# Holliday Junction RuvC and a Minibinder: Reading the Interface One Edit at a Time

The target is the Holliday junction nuclease RuvC from Bacillales.

Target sequence: MIKPVRILAFDISLGQPGAALIEVRNGQATIIDKSNIKTTTKDSIAVRTSIVYAWAVHFIECNRGKGFDFVVRELFQGRTWKQNAPVFAAWSAVDQALNVFDLVYTDEPITPGTHFKAVAGNGKATKQEVADSVRKWTAFKGEFASDDESDACSLALYKAVKEGLI

Starting minibinder: MKLTRRQRRYFRKNPGAFQRYLLRYVFEVLAALIRKNKLTQKQLKRLARDLARNPERDPDDILREVLRDS

Computed backbone of the complex, before any changes:
Amino acid sequence: MIKPVRILAFDISLGQPGAALIEVRNGQATIIDKSNIKTTTKDSIAVRTSIVYAWAVHFIECNRGKGFDFVVRELFQGRTWKQNAPVFAAWSAVDQALNVFDLVYTDEPITPGTHFKAVAGNGKATKQEVADSVRKWTAFKGEFASDDESDACSLALYKAVKEGLI
Amino acid sequence: MKLTRRQRRYFRKNPGAFQRYLLRYVFEVLAALIRKNKLTQKQLKRLARDLARNPERDPDDILREVLRDS
Repeated sequence: MIKPVRILAFDISLGQPGAALIEVRNGQATIIDKSNIKTTTKDSIAVRTSIVYAWAVHFIECNRGKGFDFVVRELFQGRTWKQNAPVFAAWSAVDQALNVFDLVYTDEPITPGTHFKAVAGNGKATKQEVADSVRKWTAFKGEFASDDESDACSLALYKAVKEGLI
Repeated sequence: MKLTRRQRRYFRKNPGAFQRYLLRYVFEVLAALIRKNKLTQKQLKRLARDLARNPERDPDDILREVLRDS
């Protein structure tokens, strides 16, 4: 029996990170779970990273029963320390969450343009176009709670395309 | 949280090491509580915030407050 392929993806930020689990079976991708969480600038970076860590641990715990074949994330490169510092704090928080489960990323970080091109046909696709494309690939009929969830789904779908699974 | 006599001596001379030990302890405790309990996102935020701000408090007391108030 061929086991479905499970792809865990994170669109990591300190403000509103997103996560998705996509399962591929017989050339068909399905969204198994997706999540986002908001943090507030009224909290310190330390508190915000703790919240991101807790959220990631919870998402992984809820979904780890069948394991993960791939773990991927989006690349972020800002121009200033102000842009980079919160993102790298959030990256560290998710890295620590993965470590709780002895997980590591299976790929180098993926640029937005790369996965948007593969999933929506345009590296400069709008958020609406990306969400619409994710729905087409997965036959998902619902609404995304935020663009961070559809972007995380897009990351996972790109990996599925790259591996020839869909 | 219990420290051995040796740990207390070491941390008194190395306060930065003690702070790193407390952060690691809080993260380990937070993960354990999340894995054992079915928490909403609101409860996750409050638990993470309260543990990070109050590393000296009993984590079970914090969890009880989070569950009771929700």

Every structure and every outcome below comes from a structure prediction model; no assay has measured binding.

## 1. Gln41Ala, Leu44Lys, Arg53Lys

All three positions lie on the binder's helix 3. What happens if the template, here the starting design, loses an amide at 41, gains a charge at 44 and swaps one cation for another at 53?

Result: the variant ranks far lower in silico, so the template stays. Before the edits, Gln41 hydrogen-bonds to the target's Ser35 and the backbone of Asn36, Leu44 packs on His58, and Arg53 forms a salt bridge with Asp43. Afterwards the model finds no placement it trusts. Alanine cannot replace the amide's hydrogen bonds, which may contribute, but the three edits can't be separated.

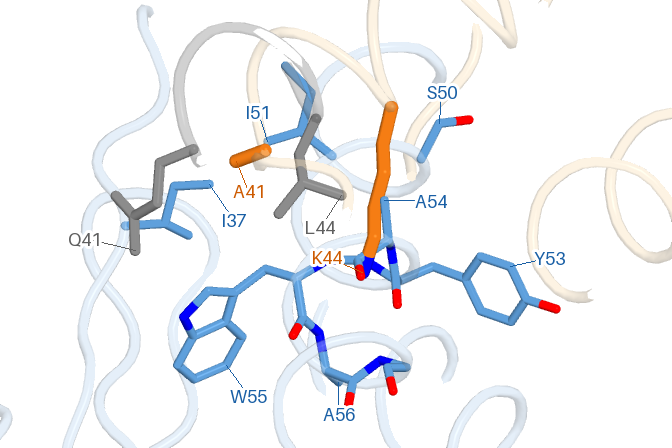
Gln41Ala and Leu44Lys laid onto the earlier pose, with old side chains gray, new ones orange and target residues blue, including Ile37, Tyr53 and Ala54. Throughout, dashed lines are the polar contacts of just the one model drawn; the text goes by what most predictions agree on, which may be fewer bonds.

## 2. Ala17Glu, Leu22Ala, Ala32Arg

These helix 2 residues have no steady contact with the target. Can changing them still matter?

Result: yes, the variant strongly outperforms the template in silico. All three edits are carried forward, and later trials build on them. None of the new side chains gains a steady target contact. Elsewhere, the binder's Ala52 now packs on Val47, while Ala31 loses its packing on Tyr53 and Val57. These small shifts don't explain so large a predicted gain.

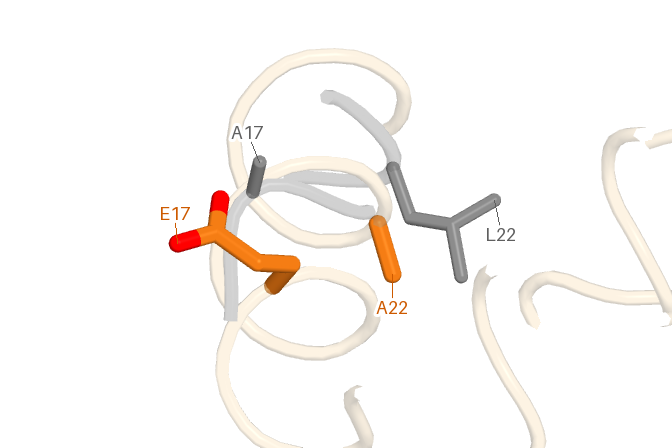
Ala17Glu and Leu22Ala, with no target residue close enough to be drawn.

## 3. Val26Ala, Arg35Met, Arg49Glu

Val26 and Arg35 sit on helix 2, Arg49 on helix 3. What follows from trimming the first, removing the charge of the second and reversing that of the third?

Result: the modelled interface deteriorates badly, and the template stays. Val26 had only a marginal contact with Ser50. Met35 keeps Arg35's packing on Glu61 and Phe101 but loses its salt bridge with Glu61. Arg49 had paired with Asp43; Glu49 instead sets one negative charge near another. That repulsion is a plausible cause, though the edits were made together.

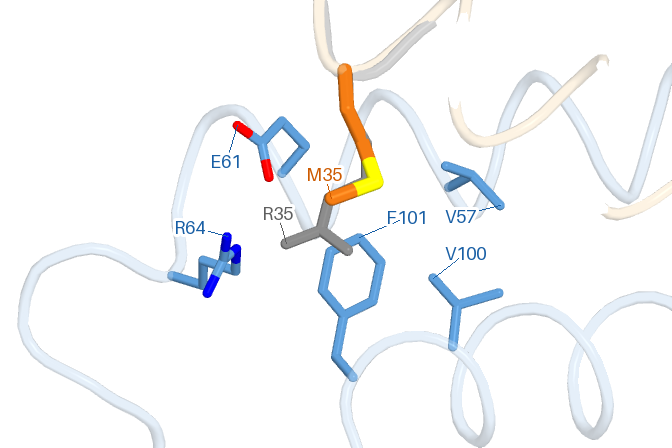
Arg35Met beside the target's Val57, Glu61, Arg64, Val100 and Phe101.

## 4. Ile34Tyr, Leu39Asn, Leu44Asn

Ile34 is on helix 2, Leu39 in the loop that follows, and Leu44 on helix 3. Will more polar side chains serve at these three places?

Result: the variant falls far below the template, which is kept. Ile34 had packed on Ala54, Val57 and His58, and Leu44 on His58, while Leu39 hydrogen-bonds to His58 through its own backbone. With the edits, the predicted placement is no longer reliable. Polar groups probably suit this largely greasy patch poorly, but no single edit can be blamed.

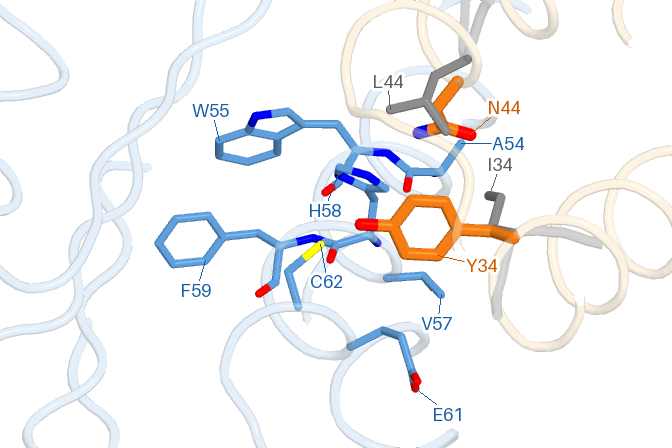
Ile34Tyr and Leu44Asn laid onto the earlier pose, near target residues including Ala54, Val57, His58 and Glu61.

## 5. Arg35Val

Arg35, on helix 2, pairs with the target's Glu61 but also sits near the like-charged Arg64. Does the binder need its charge?

Result: apparently not, as the variant ranks level with the template, which remains unchanged. Val35 gives up the salt bridge yet still packs on Glu61 and Phe101. The retained packing, along with relief from Arg64's like charge, may offset the lost pairing.

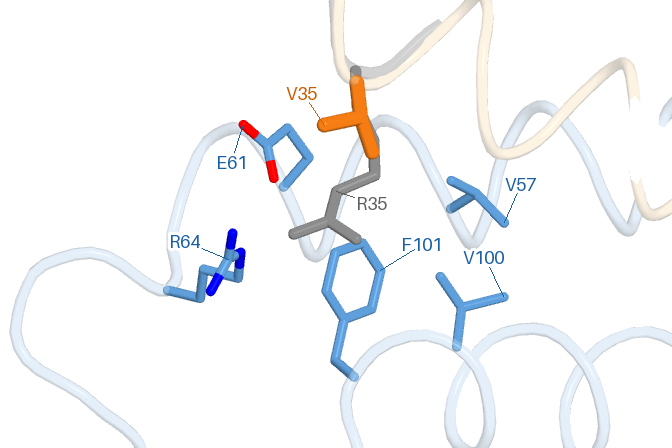
Arg35Val with the target's Val57, Glu61, Arg64, Val100 and Phe101.

## 6. Phe27Leu, Leu39Val, Ala52Glu

Phe27 is on helix 2, Leu39 in the loop and Ala52 on helix 3. Can a smaller residue at the first two and an acid at the third hold the same surface?

Result: predicted affinity is lower, and the template stands. The whole pose shifts. Phe27 had packed on Ser50, Tyr53 and Gln96 and made a backbone hydrogen bond to Tyr53; Leu27 packs on Ala54 and Val57 instead. Val39 touches His58 but loses the backbone hydrogen bond there. Glu52 gains a hydrogen bond to Ser50, which evidently doesn't compensate. With the pose moved, the blame can't be divided.

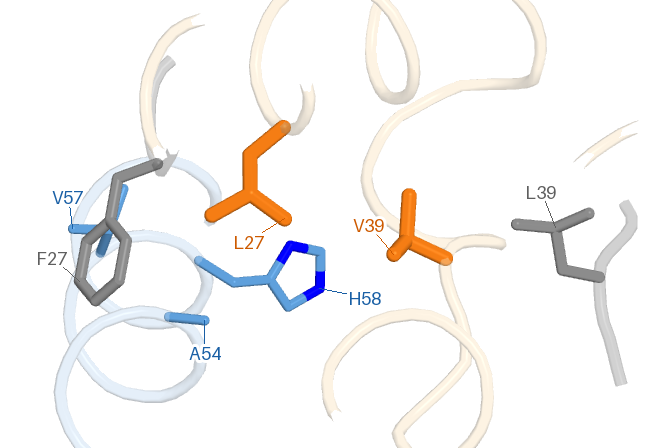
Phe27Leu and Leu39Val, with the old binder laid onto the new pose, near the target's Ala54, Val57 and His58.

## 7. Phe27Asn, Ala48Ile, Ala52Thr

Position 27 faces Tyr53 from helix 2; positions 48 and 52 lie on helix 3. What if the aromatic becomes a small amide while both alanines grow?

Result: the variant ranks far lower, leaving the template in place. Asn27 keeps the backbone hydrogen bond to Tyr53 and adds one to Gln96, but loses packing on Ser50. Ile48 reaches more of the target than Ala48 did, adding Val47 and Ala54 to Ser50 and Ile51. Thr52 still packs on Val47. Meanwhile, Arg53 loses its salt bridge with Asp43. Extra bulk at 48 may disturb that neighboring pairing, though this is only one reading of a triple edit.

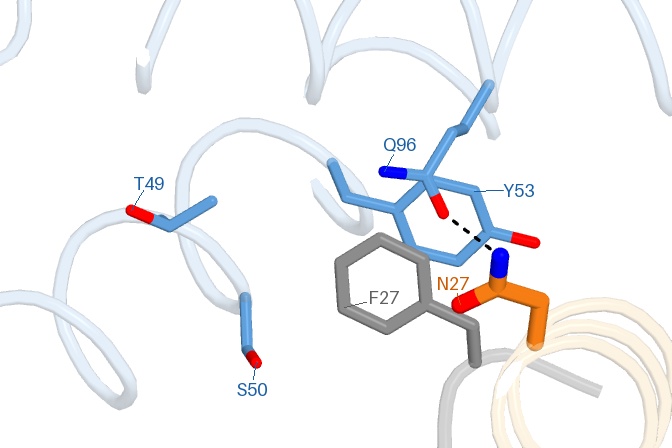
Phe27Asn beside the target's Thr49, Ser50, Tyr53 and Gln96.

## 8. Arg20Ile, Arg24Ala, Ala48Val

Arg20 and Arg24 are helix 2 residues without steady target contacts, whereas Ala48 on helix 3 packs on Ser50 and Ile51. How does the binder fare with two fewer charges and a slightly larger residue at 48?

Result: it underperforms the template in silico, so nothing is carried forward. Val48 keeps both of Ala48's contacts. Around it, however, Arg49 and Ala52 lose their packing on Val47, and Arg53 again loses its salt bridge with Asp43. Added size at 48 could be responsible, but the two lost arginines leave the cause open.

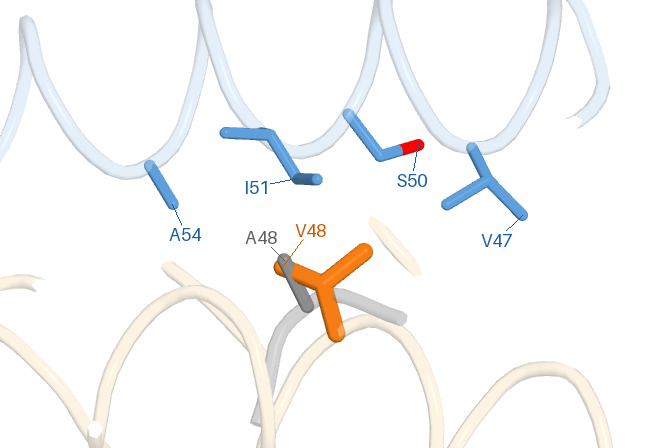
Ala48Val near the target's Val47, Ser50, Ile51 and Ala54.

## 9. Ala52Asn

Ala52, on helix 3, packs on Val47. Would an amide here find a useful partner?

Result: it finds one, yet the variant merely matches the template, which is retained. Asn52 keeps the packing on Val47 and gains a hydrogen bond to Ser50. A polar side chain is evidently tolerated here, but the new bond brings no predicted benefit, perhaps because it replaces interactions with water.

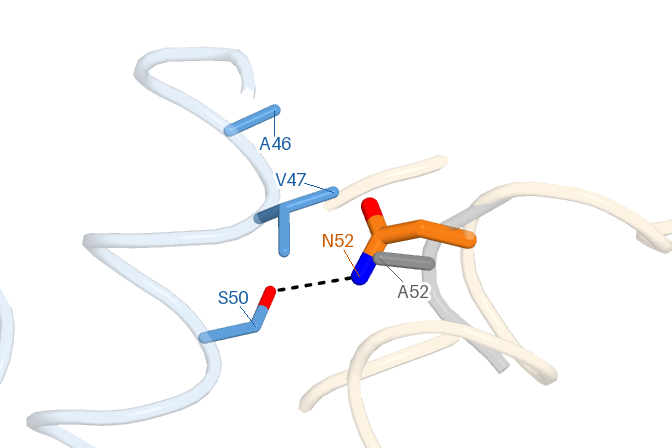
Ala52Asn with the target's Ala46, Val47 and Ser50.

## 10. Leu39Glu

Leu39, in the loop between helices 2 and 3, touches His58 through a backbone hydrogen bond. Since any residue has a backbone, does the side chain matter?

Result: it seems to matter greatly, because the variant ranks far lower and the template is kept. The model no longer gives a dependable placement. The listed contact alone doesn't explain this; the swap of a greasy side chain for a charged one is the likely source.

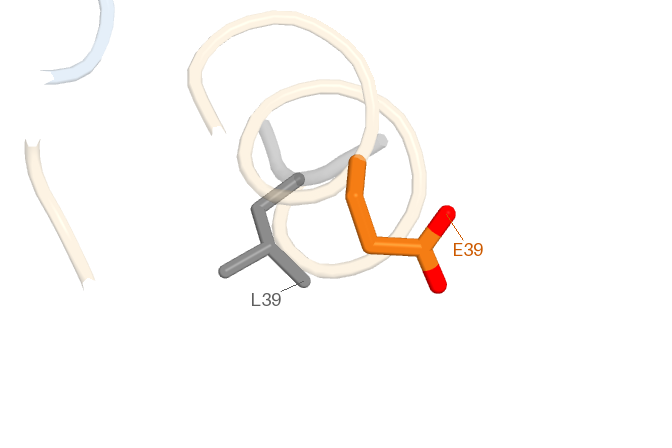
Leu39Glu laid onto the earlier pose, with no target residue close enough to be drawn.

## 11. Ile34Phe

Ile34, on helix 2, packs on Ala54, Val57 and His58. Can a larger, aromatic side chain fill the same place?

Result: the modelled interface deteriorates sharply, and the template holds. Phe34 stays on Ala54 and turns to Tyr53, but gives up Val57 and His58. Nearby, Phe27 loses Ser50 and Leu30 loses Tyr53. Both residues are hydrophobic, so size and shape are the likelier problem.

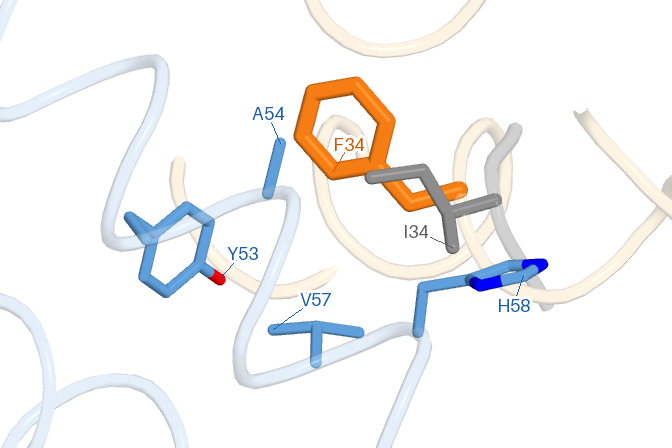
Ile34Phe near the target's Tyr53, Ala54, Val57 and His58.

## 12. Lys45Arg, Ala48Phe, Ala52Phe

These three positions share one stretch of helix 3. Will it accept a different cation and two large aromatics?

Result: predicted affinity is far lower, and the template remains. Lys45 had packed on Ile37 and hydrogen-bonded to the backbone of Lys38, Ala48 had packed on Ser50 and Ile51, and Ala52 on Val47. The model can't confidently dock the edited binder. Crowding by the two phenylalanines is a reasonable suspicion, not an isolated cause.

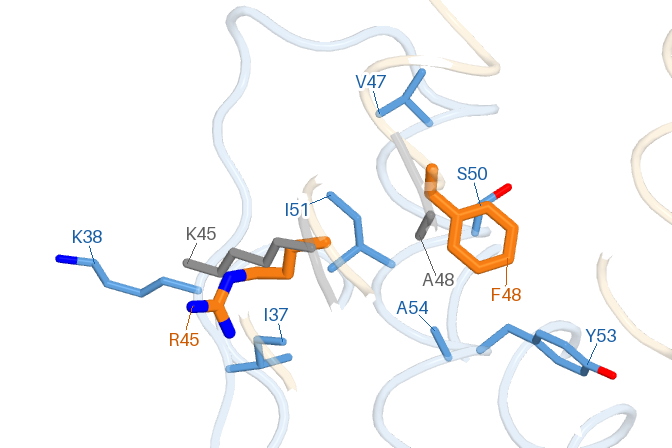
Lys45Arg and Ala48Phe laid onto the earlier pose, near target residues including Ile37, Lys38, Ser50 and Ile51.

## 13. Arg5Glu, Val29Ala, Leu33Ile

Arg5 is on helix 1; Val29 and Leu33 are on helix 2. None has a steady target contact. Does this trio affect the prediction?

Result: hardly at all; the variant is on a par with the template, which carries on unedited. The new residues make no steady contacts either, which fits the flat outcome.

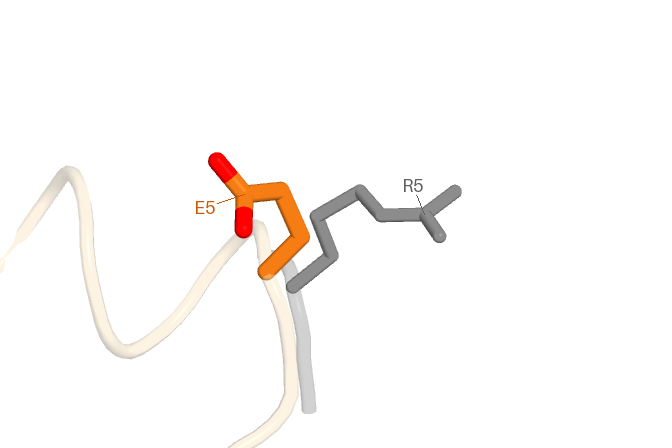
Arg5Glu, with no target residue close enough to be drawn.

## 14. Glu17Asp, Val29Ala, Arg53Glu

Glu17 and Val29 lie on helix 2 away from steady contacts, while Arg53 on helix 3 pairs with Asp43. What does reversing the charge at 53 do in this company?

Result: the variant ranks lower, and the template is retained. Glu53 loses the salt bridge and packs on Glu61, a target residue of its own charge. That repulsion is the most visible candidate, especially as Val29Ala also appears in the neutral trial 13, but Glu17Asp is not tested alone.

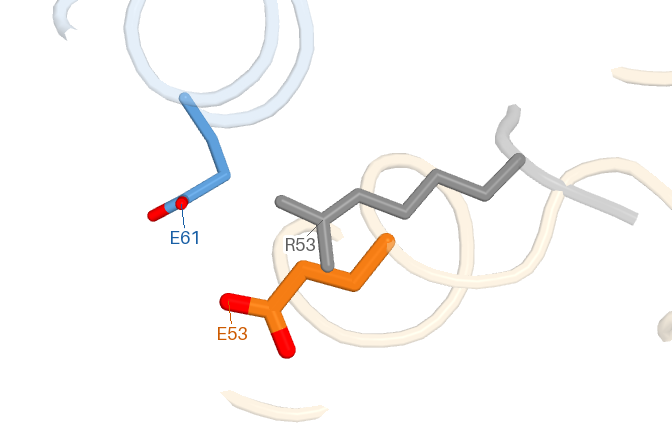
Arg53Glu beside the target's Glu61, with the old binder laid onto the new pose.

## 15. Phe27Arg, Arg32Tyr, Ala52Phe

Phe27 and Arg32 are on helix 2, Ala52 on helix 3. Can a long cation stand in for the aromatic at 27 while aromatics enter at 32 and 52?

Result: the variant performs about as well as the template, so no edit is adopted. Arg27 keeps the backbone hydrogen bond to Tyr53 and the packing on Tyr53 and Gln96, losing only Ser50. Phe52 holds Val47 and adds Ala46, while Tyr32 has no steady contact. Arginine's long side chain may preserve enough packing to make an aromatic unnecessary.

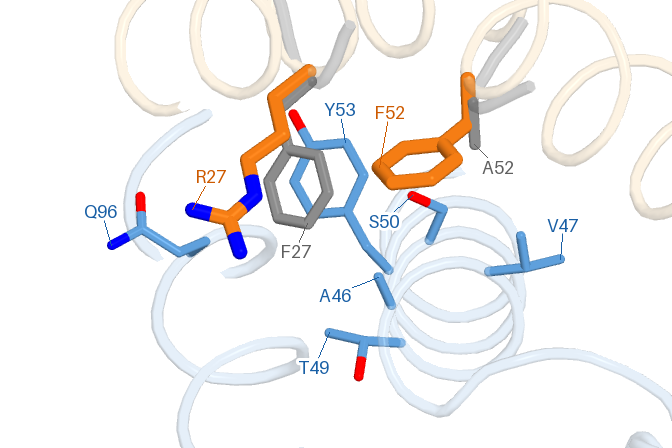
Phe27Arg and Ala52Phe near target residues including Val47, Ser50, Tyr53 and Gln96.

## 16. Phe27Leu, Leu39Met, Gln41Ala

The edits fall on helix 2, the loop and helix 3. Are a smaller residue at 27, another greasy one at 39 and a minimal one at 41 enough?

Result: the variant ranks far below the template, which stays. Leu27 keeps the backbone hydrogen bond and packing at Tyr53 but drops Ser50 and Gln96. Met39 preserves the backbone hydrogen bond to His58. Ala41 still packs on Ile37, but its hydrogen bonds to Ser35 and Asn36 are gone. Those unreplaced polar contacts probably contribute, alongside the thinner packing at 27.

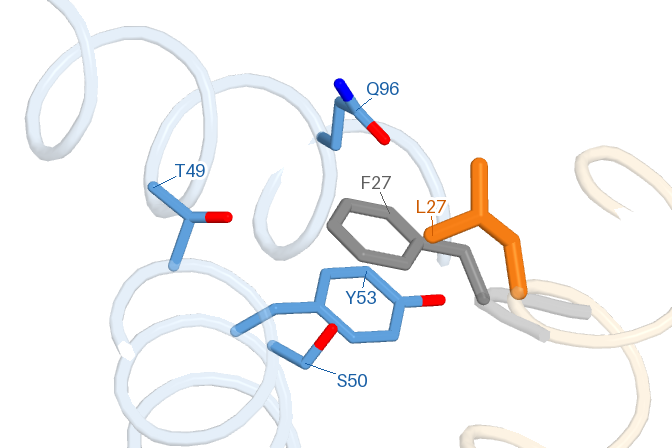
Phe27Leu with the target's Thr49, Ser50, Tyr53 and Gln96.

## 17. Leu30Phe, Gln41Asn, Leu44Ile

Leu30 packs on Tyr53 and Ala54 from helix 2; Gln41 and Leu44 work from helix 3. Do close chemical relatives preserve the fit?

Result: they don't, as the variant underperforms in silico and the template is kept. The binder adopts a different pose. Phe30 packs on Ala54 and His58, Ile44 moves from His58 to Tyr53 and Ala54, and Asn41 barely grazes Tyr53 and Gln96. Asparagine's shorter side chain may not reach Gln41's partners, but the changed pose prevents a clean assignment.

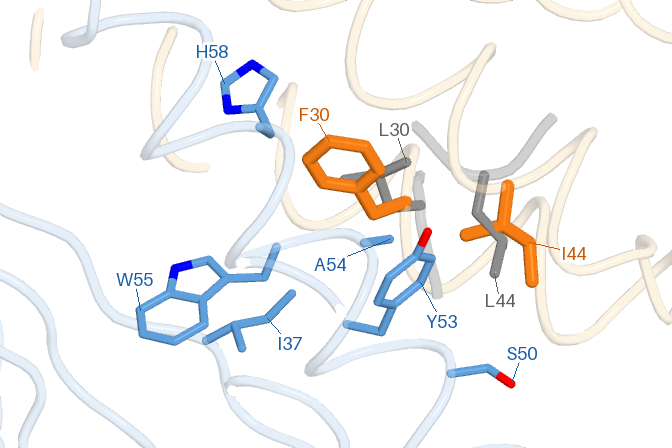
Leu30Phe and Leu44Ile, with the old binder laid onto the new pose, near target residues including Tyr53, Ala54 and His58.

## 18. Leu23Gln

Leu23, on helix 2, has no steady target contact. What does a polar side chain do there?

Result: the variant ranks higher than the template, a plain gain, and Leu23Gln is carried forward. Gln23 makes only a marginal contact with Thr49. That is polar meeting polar, but too faint to account for the improvement with confidence.

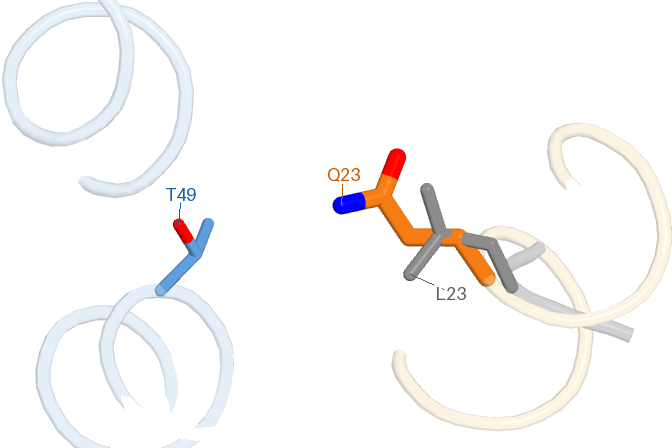
Leu23Gln beside the target's Thr49.

## The best design and what this target wants

The overall best is the starting design with Ala17Glu, Leu22Ala, Leu23Gln and Ala32Arg. It ranks far above the start, and the model places it confidently.

Final sequence: MKLTRRQRRYFRKNPGEFQRYAQRYVFEVLARLIRKNKLTQKQLKRLARDLARNPERDPDDILREVLRDS

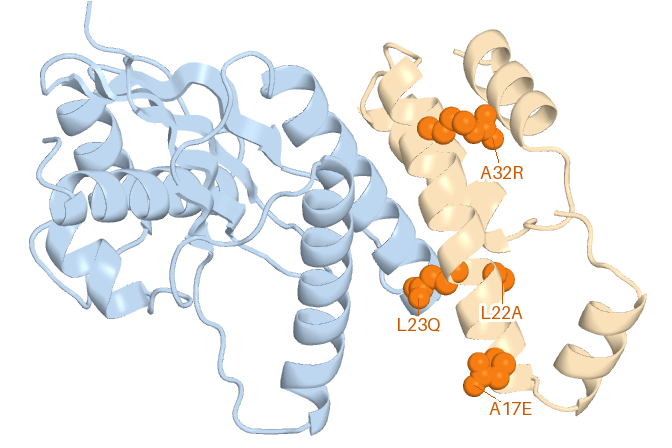
The whole final complex, with the target pale blue, the binder pale orange and the side chains that differ from the start as orange spheres.

On helix 2, the predictions favor isoleucine at 34, against Ala54, Val57 and His58; phenylalanine alone costs much there. Position 27 wants reach across Tyr53 and Gln96: phenylalanine provides it, and arginine is tolerated in one combination, whereas leucine and asparagine appear only in losing ones. Position 35 can do without its charge if it keeps its packing. Leu39 should not become glutamate.

On helix 3, Gln41 is worth keeping for Ser35 and Asn36, and Leu44 for His58, since every variant that replaces either ranks lower, always with other edits present. Arginines at 49 and 53 suit the acidic Asp43, and acids there are best avoided, with the same caveat. Small alanine looks safest at 48, where valine, isoleucine and phenylalanine all occur in losing combinations. Position 52 is more forgiving: asparagine alone is neutral.

Finally, the predicted gains come from helix 2 positions with little or no target contact. The contacts don't reveal why, so such positions deserve testing too.